# Side-chain changes in a minibinder against GldC

The target was the gliding motility protein GldC from Bacteroidota.

Target sequence: MAENNPERQSKINIAVTLDDKLIPEKIMWDATDSSVKGWKECRAMLLSMWDHKATSGLSIELWTKEMTVEEMNLFFFQTLMTLSDTFERATMNKESATDMKEFAKSFFEKIKAKEKKEAN

Starting minibinder sequence: GKLEEISSAQSELRDAVQNEESVESILRKAERLIRVLKKYAEGDEELKEVVEYAEEFYEELKEKGEIGRKSMELYFVVELLLDIYESKNQ

A model of the two together, with the target as the first chain:
Amino acid sequence: MAENNPERQSKINIAVTLDDKLIPEKIMWDATDSSVKGWKECRAMLLSMWDHKATSGLSIELWTKEMTVEEMNLFFFQTLMTLSDTFERATMNKESATDMKEFAKSFFEKIKAKEKKEAN
Amino acid sequence: GKLEEISSAQSELRDAVQNEESVESILRKAERLIRVLKKYAEGDEELKEVVEYAEEFYEELKEKGEIGRKSMELYFVVELLLDIYESKNQ
């Protein structure tokens, strides 16, 4: 007599606190398989889902009022690097992943150049 | 060889940053990476660029005594440049 195991699953939970104008004020997240236990706070998130039936992506992007332009610049820089690593692991396409990394370098350089202009 | 030595030092620094080790530990591992990079940087302008950013990371972290936005920015540039270098030199 075999015991039925429930379906193996893990959960990602996101709770968004809105202010009285329905603008995100706080983002909390929790992942049951994460090495980090408990709810954590973040100021920005990007979530992309691939809908295979529609052959299209669906994205959810949120950030709180406290997220600065400087933090957003760094967040996107890191995101480009992460995307290139993920693409390489998923496709085994090293040449295109390297092209993505070179774009991330160019993106960073242009952002730093703009910051220098504005500081003058 | 060169790539294995660089990759090993890079991995030790990455682990220290990701595991939020002490500033002293991160500085030690950054110093080792810089030493390895300088060992091979003569005649290699790409490695010289990495050395410059790695030294900026080291000095920023040493001056501030904690990881912050600027030191993380410099760290990510070092990681990116090394990933590109290793990809081109396999």
């Amino acid at each position: 007599m075999a015991e039925n195991n429930p379906e193996r699953q893990s959960k990602i939970n996101i709770a968004v606190t809105l202010d009285d104008k329905l603008i995100p004020e706080k983002i909390m997240w929790d992942a049951t398989d994460s090495s980090v236990k408990g709810w954590k706070e973040c100021r920005a998130m990007l979530l992309s889902m691939w809908d295979h039936k529609a052959t299209s992506g669906l994205s959810i992007e949120l950030w709180t009022k406290e997220m600065t332009v400087e933090e957003m610049n760094l967040f996107f820089f890191q995101t480009l690097m992460t995307l290139s690593d993920t693409f390489e692991r998923a496709t085994m396409n090293k040449e295109s992943a390297t092209d993505m990394k070179e774009f991330a370098k160019s993106f960073f350089e242009k952002i730093k150049a703009k910051e220098k202009k504005e500081a003058n | 060889g060169k790539l294995e030595e660089i990759s090993s030092a890079q991995s030790e620094l990455r682990d220290a940053v990701q595991n939020e080790e002490s500033v002293e530990s991160i500085l030690r591992k950054a110093e080792r990476l810089i030493r390895v990079l300088k060992k091979y940087a003569e005649g290699d302008e790409e490695l010289k660029e990495v050395v410059e950013y790695a030294e900026e990371f080291y000095e920023e972290l040493k001056e501030k005594g904690e990881i912050g936005r600027k030191s993380m920015e410099l760290y990510f540039v070092v990681e990116l440049l090394l990933d590109i270098y290793e990809s081109k030199n396999q």

All structures here were computed, and the effect of each change was inferred from those models rather than measured.

## 1. Phe76 to Leu and Leu81 to Thr

Predicted affinity class for changing the binder's Phe76 to Leu and Leu81 to Thr: greatly improved over the starting design.

Both positions lay on the binder's fourth helix. Phe76 had rested against the target's Leu74, Phe77 and Gln78. The smaller leucine kept Phe77 and Gln78 but exchanged Leu74 for Met81, while the binder's Met72 took up contact with Leu74. At binder position 81, leucine had simply leaned on the target's Lys105, whereas threonine also formed a hydrogen bond with it. The binder's Glu73 stopped packing against the target's Lys112, and its Val77 lost touch with the target's Phe77.

Leucine may have fitted the largely nonpolar patch more comfortably than a rigid ring, and a hydroxyl is a sensible neighbor for lysine. Because the changes came together, neither could be given the credit alone. Both were carried forward in the new running best.

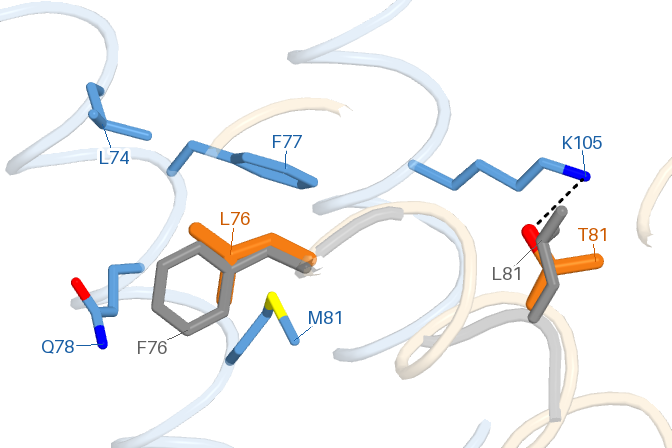
Phe76 to Leu and Leu81 to Thr, with the old side chains in gray, the new ones in orange, and the target's Leu74, Phe77, Gln78, Met81 and Lys105 in blue. Throughout, dashed lines are the polar contacts of just the one model drawn; a bond that most other predictions lack is treated as absent in the text.

## 2. Lys88 to Glu

Binding-wise, the variant with the binder's Lys88 changed to Glu was predicted to be severely impaired.

Lys88, near the end of the fourth helix, only grazed the target's Glu102 in the running best, although the pair had formed a salt bridge in the starting design. The variant could not be placed reliably on the target, so its contacts were unknown. Reversing the charge probably set one carboxylate against another, and charges can repel without close contact. Lys88 stayed.

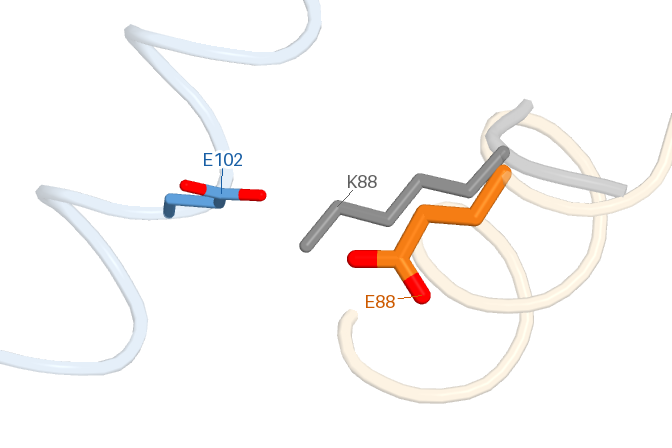
Lys88 to Glu beside the target's Glu102, with the variant laid onto the earlier design's pose.

## 3. Leu76 to Ile

The variant with the binder's Leu76 changed to Ile, set against the running best, was modelled as a far weaker binder of the target.

Leu76 had nestled against the target's Phe77, Gln78 and Met81, but with isoleucine no trustworthy complex emerged. The two side chains are equal in size and similarly hydrophobic. Isoleucine, however, branches right next to the backbone, which alters its reach and suits a helix less well. The result suggested that shape mattered here as well as hydrophobicity, and leucine was kept.

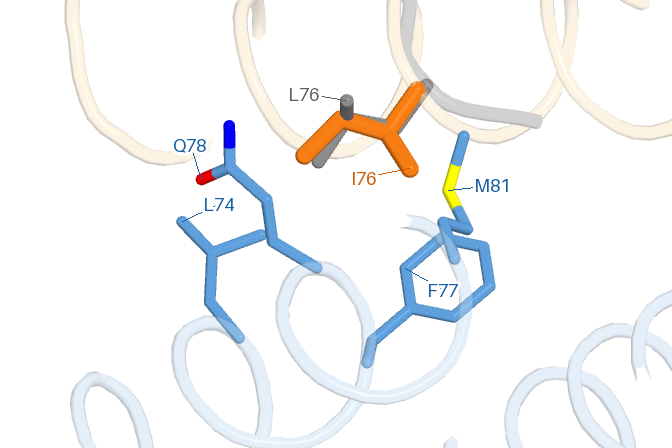
Leu76 to Ile, overlaid on the earlier pose near the target's Leu74, Phe77, Gln78 and Met81.

## 4. Arg69 to Gln and Ile84 to Lys

Changing Arg69 to Gln and Ile84 to Lys in the binder sharply weakened predicted binding to the target.

Both belonged to the fourth helix. Arg69 had lain against the target's Glu70, and Ile84 against its Lys101, Glu102 and Lys105. The variant's position on the target was uncertain. Glutamine removed a positive charge beside an acidic residue, while lysine put one between target lysines, where isoleucine had offered a nonpolar surface for their carbon chains. Either could have done the damage, and neither was kept.

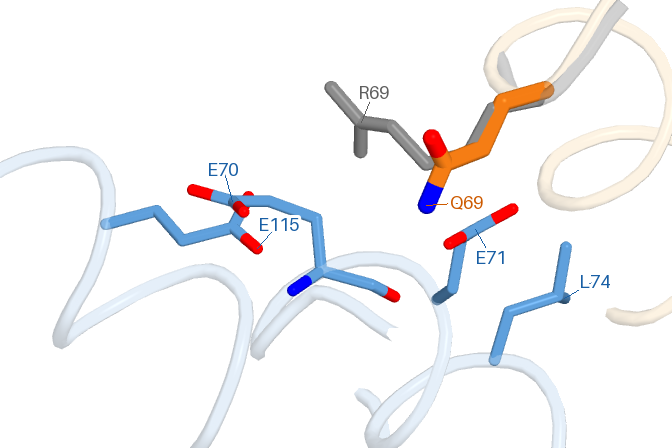
Arg69 to Gln, superimposed on the earlier pose with the target's Glu70, Glu71, Leu74 and Glu115.

## 5. Gln90 to Asp

Predicted affinity class for changing the binder's Gln90 to Asp: essentially unaltered.

Gln90, in the loop at the binder's very end, had only brushed the target's Lys94. Aspartate formed a salt bridge with that lysine. The charges matched, but an exposed ion pair on a mobile chain end often gains little, because it competes with water and restricts motion. That may explain why the new contact brought no clear benefit. The running best kept Gln90.

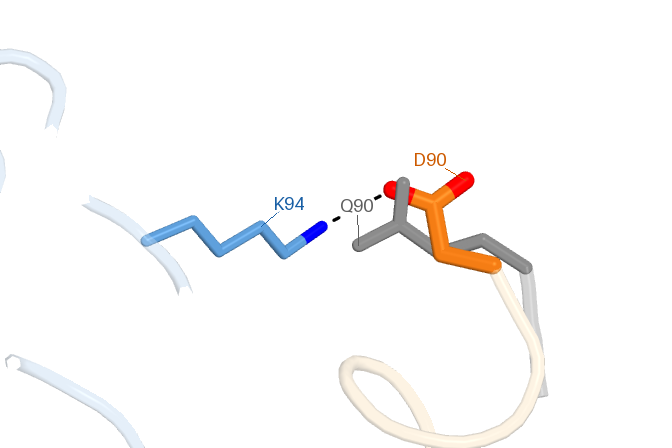
Gln90 to Asp next to the target's Lys94.

## 6. Ser87 to Pro

Binding-wise, the variant with the binder's Ser87 changed to Pro was computed to be much worse.

Ser87, late in the fourth helix, had sat against the target's Thr98 and formed a hydrogen bond with it. Proline made no lasting contact with the target. Nearby, the binder's Ile84 shifted from the target's Lys105 toward Thr98, and its Asp83 gained a salt bridge with the target's Lys101. Farther away, the binder's Val77 regained the target's Phe77.

These gains did not compensate. Proline has neither a hydroxyl nor a backbone amide hydrogen, so it probably both cost the polar contact and strained the helix. The change was dropped.

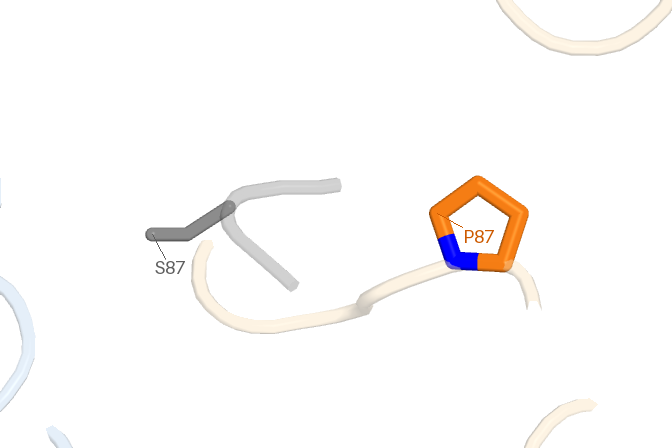
Ser87 to Pro, with the old binder laid onto the new pose and no target residue close enough to be drawn.

## 7. Ser87 to Met

The variant with the binder's Ser87 changed to Met, set against the running best, was expected to bind the target far more weakly.

Methionine reached the target's Lys94 as well as Thr98, and the salt bridge between the binder's Asp83 and the target's Lys101 appeared again. Serine's hydrogen bond to Thr98, however, was gone. Since methionine is comfortable in helices, backbone strain was an unlikely cause this time. This polar corner of the target seemed to reward hydrogen bonding more than extra nonpolar bulk, and methionine was not adopted.

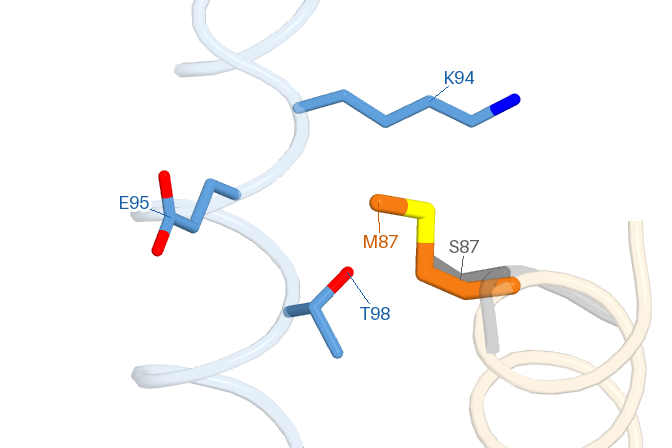
Ser87 to Met among the target's Lys94, Glu95 and Thr98.

## 8. Glu49 to Leu

Changing Glu49 to Leu in the binder greatly weakened its modelled binding to the target.

Glu49 reached over from the third helix to form a salt bridge with the target's Lys105, while also lying near the like-charged Glu109. The leucine variant yielded no dependable docking arrangement. Removing the acid should have eased any repulsion from Glu109, so the outcome suggested that pairing with Lys105 was worth more than that relief. Glu49 remained.

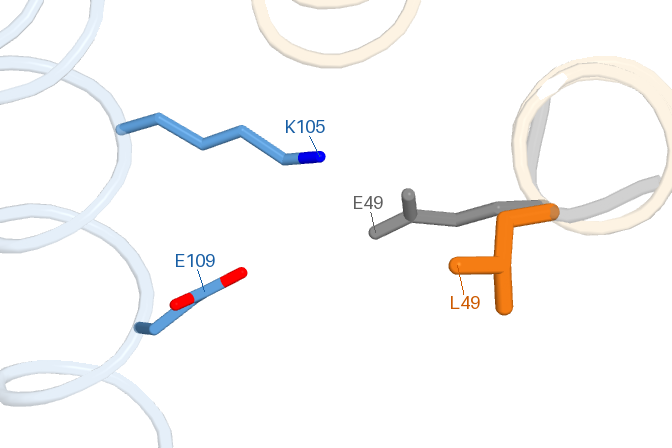
Glu49 to Leu, placed on the earlier pose beside the target's Lys105 and Glu109.

## 9. Leu76 to Met and Leu80 to His

Predicted affinity class for changing the binder's Leu76 to Met and Leu80 to His: badly compromised.

These leucines sat one turn apart in the middle of the fourth helix, and both touched the target's Phe77 and Met81. Leu80 also reached its Lys101, Ala104 and Lys105. The variant did not settle into a credible complex. Histidine's polar ring was plausibly a poor match for so nonpolar a site, and methionine is longer and more flexible than leucine. Their effects could not be separated, and both leucines were retained.

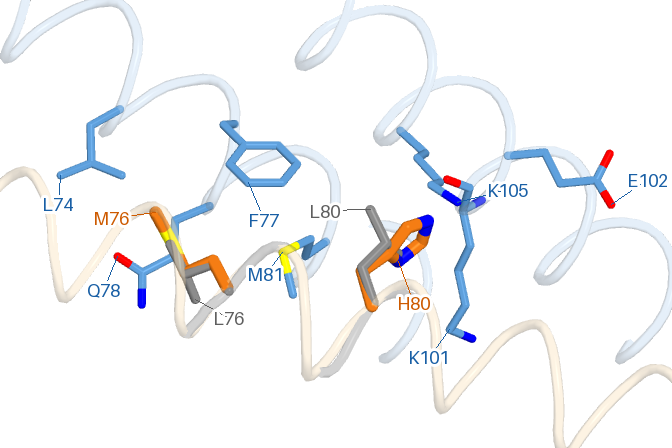
Leu76 to Met and Leu80 to His, overlaid on the earlier pose with target residues including Phe77, Gln78, Met81, Lys101 and Lys105.

## 10. Ser87 to Asp

Binding-wise, the variant with the binder's Ser87 changed to Asp was predicted to be improved.

Like serine, aspartate lay against the target's Thr98 and formed a hydrogen bond with it. It also packed against the target's Lys94 and made salt bridges with Lys94 and Lys101. A short acidic side chain thus preserved the polar contact that proline and methionine had lost, while complementing the surrounding positive charge. Unlike the aspartate tried at position 90, it was held on a helix, which may have made its ion pairs more valuable. Asp87 joined Leu76 and Thr81 in the running best.

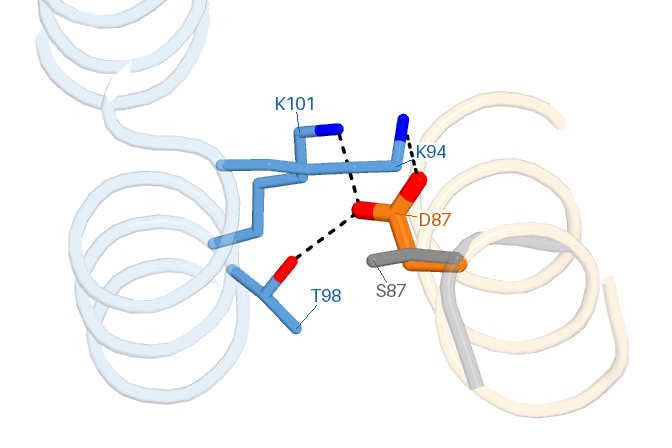
Ser87 to Asp with the target's Lys94, Thr98 and Lys101.

## 11. Glu73 to Leu and Asp87 to Ala

The variant with the binder's Glu73 changed to Leu and Asp87 to Ala, set against the running best, was a much weaker predicted binder of the target.

Glu73, early in the fourth helix, had touched the target's Leu74 and formed a salt bridge with its Lys112, despite the nearby Glu115. Asp87 had engaged the target's Lys94, Thr98 and Lys101. No reliable binding mode was found for the variant. Neither replacement could form a salt bridge or a side-chain hydrogen bond, so polar anchors were probably lost at both ends of the helix. The cost of each was unknown, and both acids stayed.

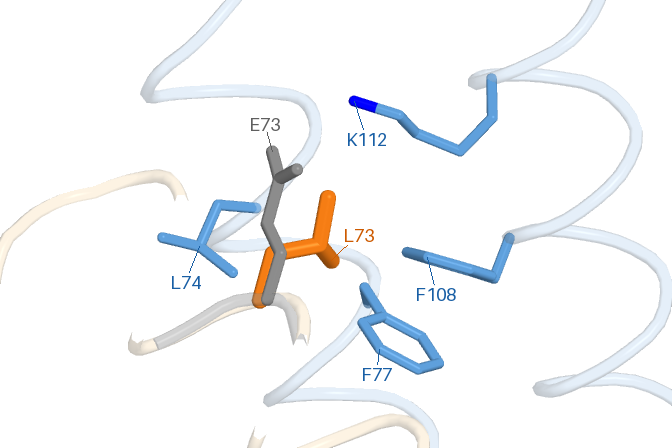
Glu73 to Leu, laid onto the earlier pose near the target's Leu74, Phe77, Phe108 and Lys112.

## 12. Met72 to Glu

Changing Met72 to Glu in the binder was expected to weaken binding to the target substantially.

Met72, on the fourth helix, had covered the target's Leu74 since the first step. With glutamate, the placement of the binder became doubtful. A carboxylate pressed against leucine gives up water without gaining a polar partner, which was a likely reason for the decline. Methionine was kept.

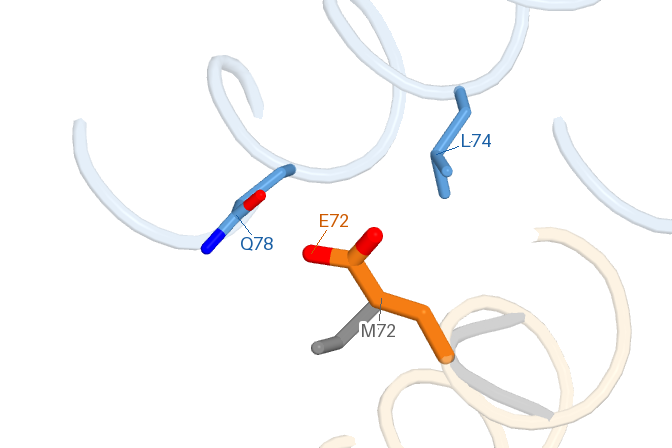
Met72 to Glu, superimposed on the earlier pose beside the target's Leu74 and Gln78.

## 13. Tyr53 to Trp and Arg69 to Tyr

Predicted affinity class for changing the binder's Tyr53 to Trp and Arg69 to Tyr: heavily compromised.

Tyr53, on the third helix, had only skimmed the target's Phe108 and Glu109, whereas tryptophan packed against both and against Lys112. Tyr69 kept arginine's contact with the target's Glu70, added Glu71 and Leu74, and formed a hydrogen bond with Glu71. The binder's Glu46 and Glu56 also gained salt bridges with the target's Lys105 and Lys116, respectively.

Meanwhile, the binder's Glu49 lost its bridge to Lys105, its Val77 left the target's Phe108, and its Glu73 now lay near the target's Glu70 instead of Glu115. The larger rings may have nudged the binder out of a better fit, but the contacts did not clearly explain so large a drop. Neither change was carried forward.

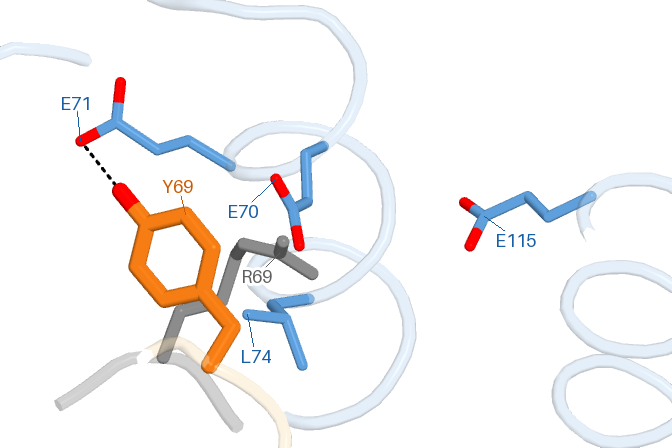
Arg69 to Tyr with the target's Glu70, Glu71, Leu74 and Glu115.

## 14. Leu76 to Ile

Binding-wise, the variant with the binder's Leu76 changed to Ile, now alongside Asp87, was modelled as severely impaired.

As in step 3, leucine had lain against the target's Phe77, Gln78 and Met81, and the isoleucine variant could not be positioned with any certainty. The added salt bridges farther along the helix apparently could not make up for a poorly shaped side chain at the center. Leu76 stayed.

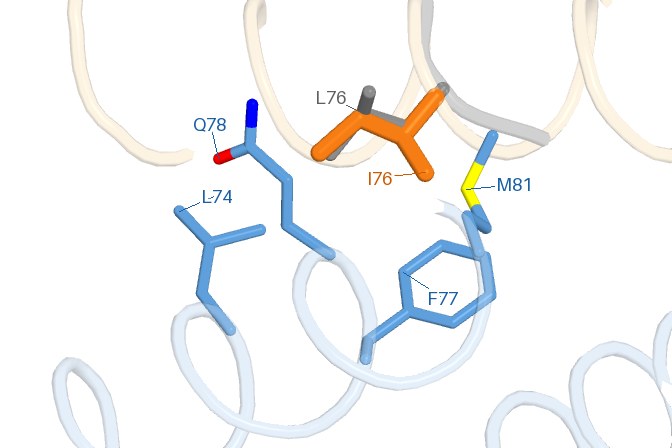
Leu76 to Ile, placed on the earlier design's pose among the target's Leu74, Phe77, Gln78 and Met81.

## 15. Glu49 to Gln and Leu80 to Tyr

The variant with the binder's Glu49 changed to Gln and Leu80 to Tyr, set against the running best, was computed to be a far weaker binder of the target.

Neutral Gln49 lost the salt bridge to the target's Lys105 and made only glancing contact with it and Glu109. Tyr80 kept the target's Phe77 and Met81 but left Lys101, Ala104 and Lys105, turning instead to form a hydrogen bond with Gln78. The binder's Leu76 moved from Phe77 and Met81 to the target's Leu74, which the binder's Met72 no longer touched.

This rearrangement suggested that tyrosine was too large for leucine's place, although the lost charge could also have contributed. Both changes were discarded.

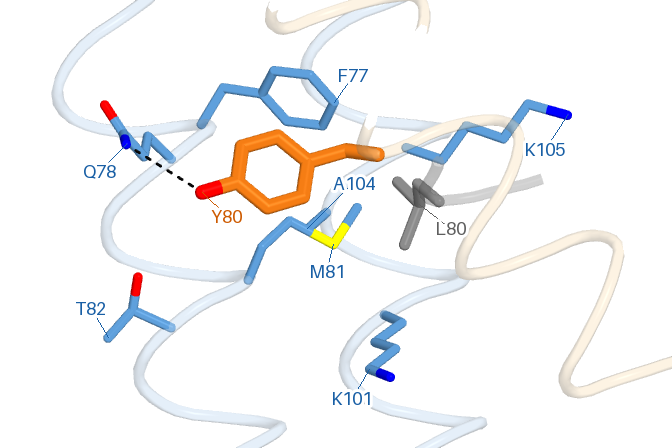
Leu80 to Tyr with target residues including Phe77, Gln78, Met81, Lys101, Ala104 and Lys105.

## 16. Glu49 to Gln and Leu76 to Asn

Changing Glu49 to Gln and Leu76 to Asn in the binder markedly weakened predicted binding to the target.

No convincing complex was obtained. Glutamine lacked the charge that had paired Glu49 with the target's Lys105. Asparagine put a polar amide where leucine had met the target's Phe77, Gln78 and Met81, and it also favors helices less. Either loss could have been responsible, and the running best was unchanged.

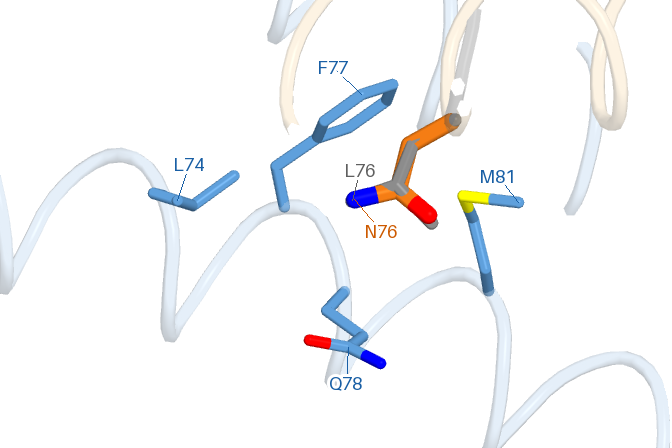
Leu76 to Asn, overlaid on the earlier pose with the target's Leu74, Phe77, Gln78 and Met81.

## The resulting design

The best design overall came from step 10 and carried Phe76 to Leu, Leu81 to Thr and Ser87 to Asp. It was predicted to bind far better than the starting design, and its interface was modelled with confidence.

Final minibinder sequence: GKLEEISSAQSELRDAVQNEESVESILRKAERLIRVLKKYAEGDEELKEVVEYAEEFYEELKEKGEIGRKSMELYLVVELTLDIYEDKNQ

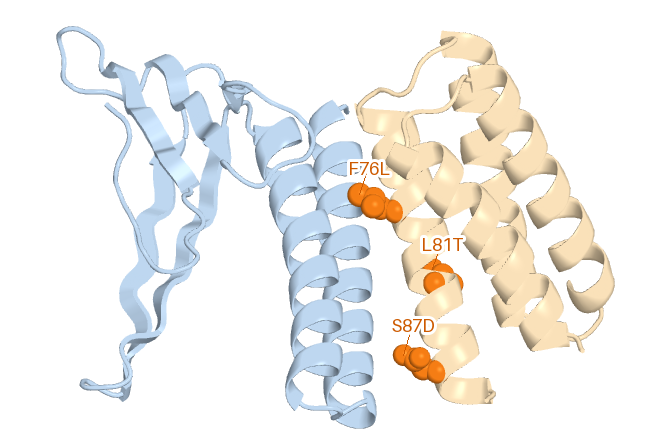
The whole final complex, with the target in pale blue, the binder in pale orange, and the side chains that differ from the start as orange spheres.

## What the predictions favored against GldC

The predictions favored a helix with a nonpolar center and well-matched charges around it. In the center, the binder's Met72, Leu76, Val77 and Leu80 covered the target's Leu74, Phe77, Met81, Ala104 and Phe108, while its Thr81 and Ile84 lay against the neighboring lysine chains. Leucine was the preferred residue at binder positions 76 and 80, although position 80 was only ever changed together with another.

Around that center, the models favored acids facing the target's lysines: the binder's Glu49 at Lys105, Glu73 at Lys112, and Asp87 at Lys94 and Lys101, with a hydrogen bond to Thr98. Bases suited the target's acids, with the binder's Lys88 at Glu102 and, less certainly, Arg69 at Glu70.

The single changes argued against isoleucine at binder position 76, an acid at 72 or 88, leucine at 49, and proline or methionine at 87. The paired changes also cautioned against polar or bulky residues in the center. Extra contacts alone were a poor guide, since a salt bridge at the chain end made little predicted difference and larger rings touched more of the target in a design that fared much worse.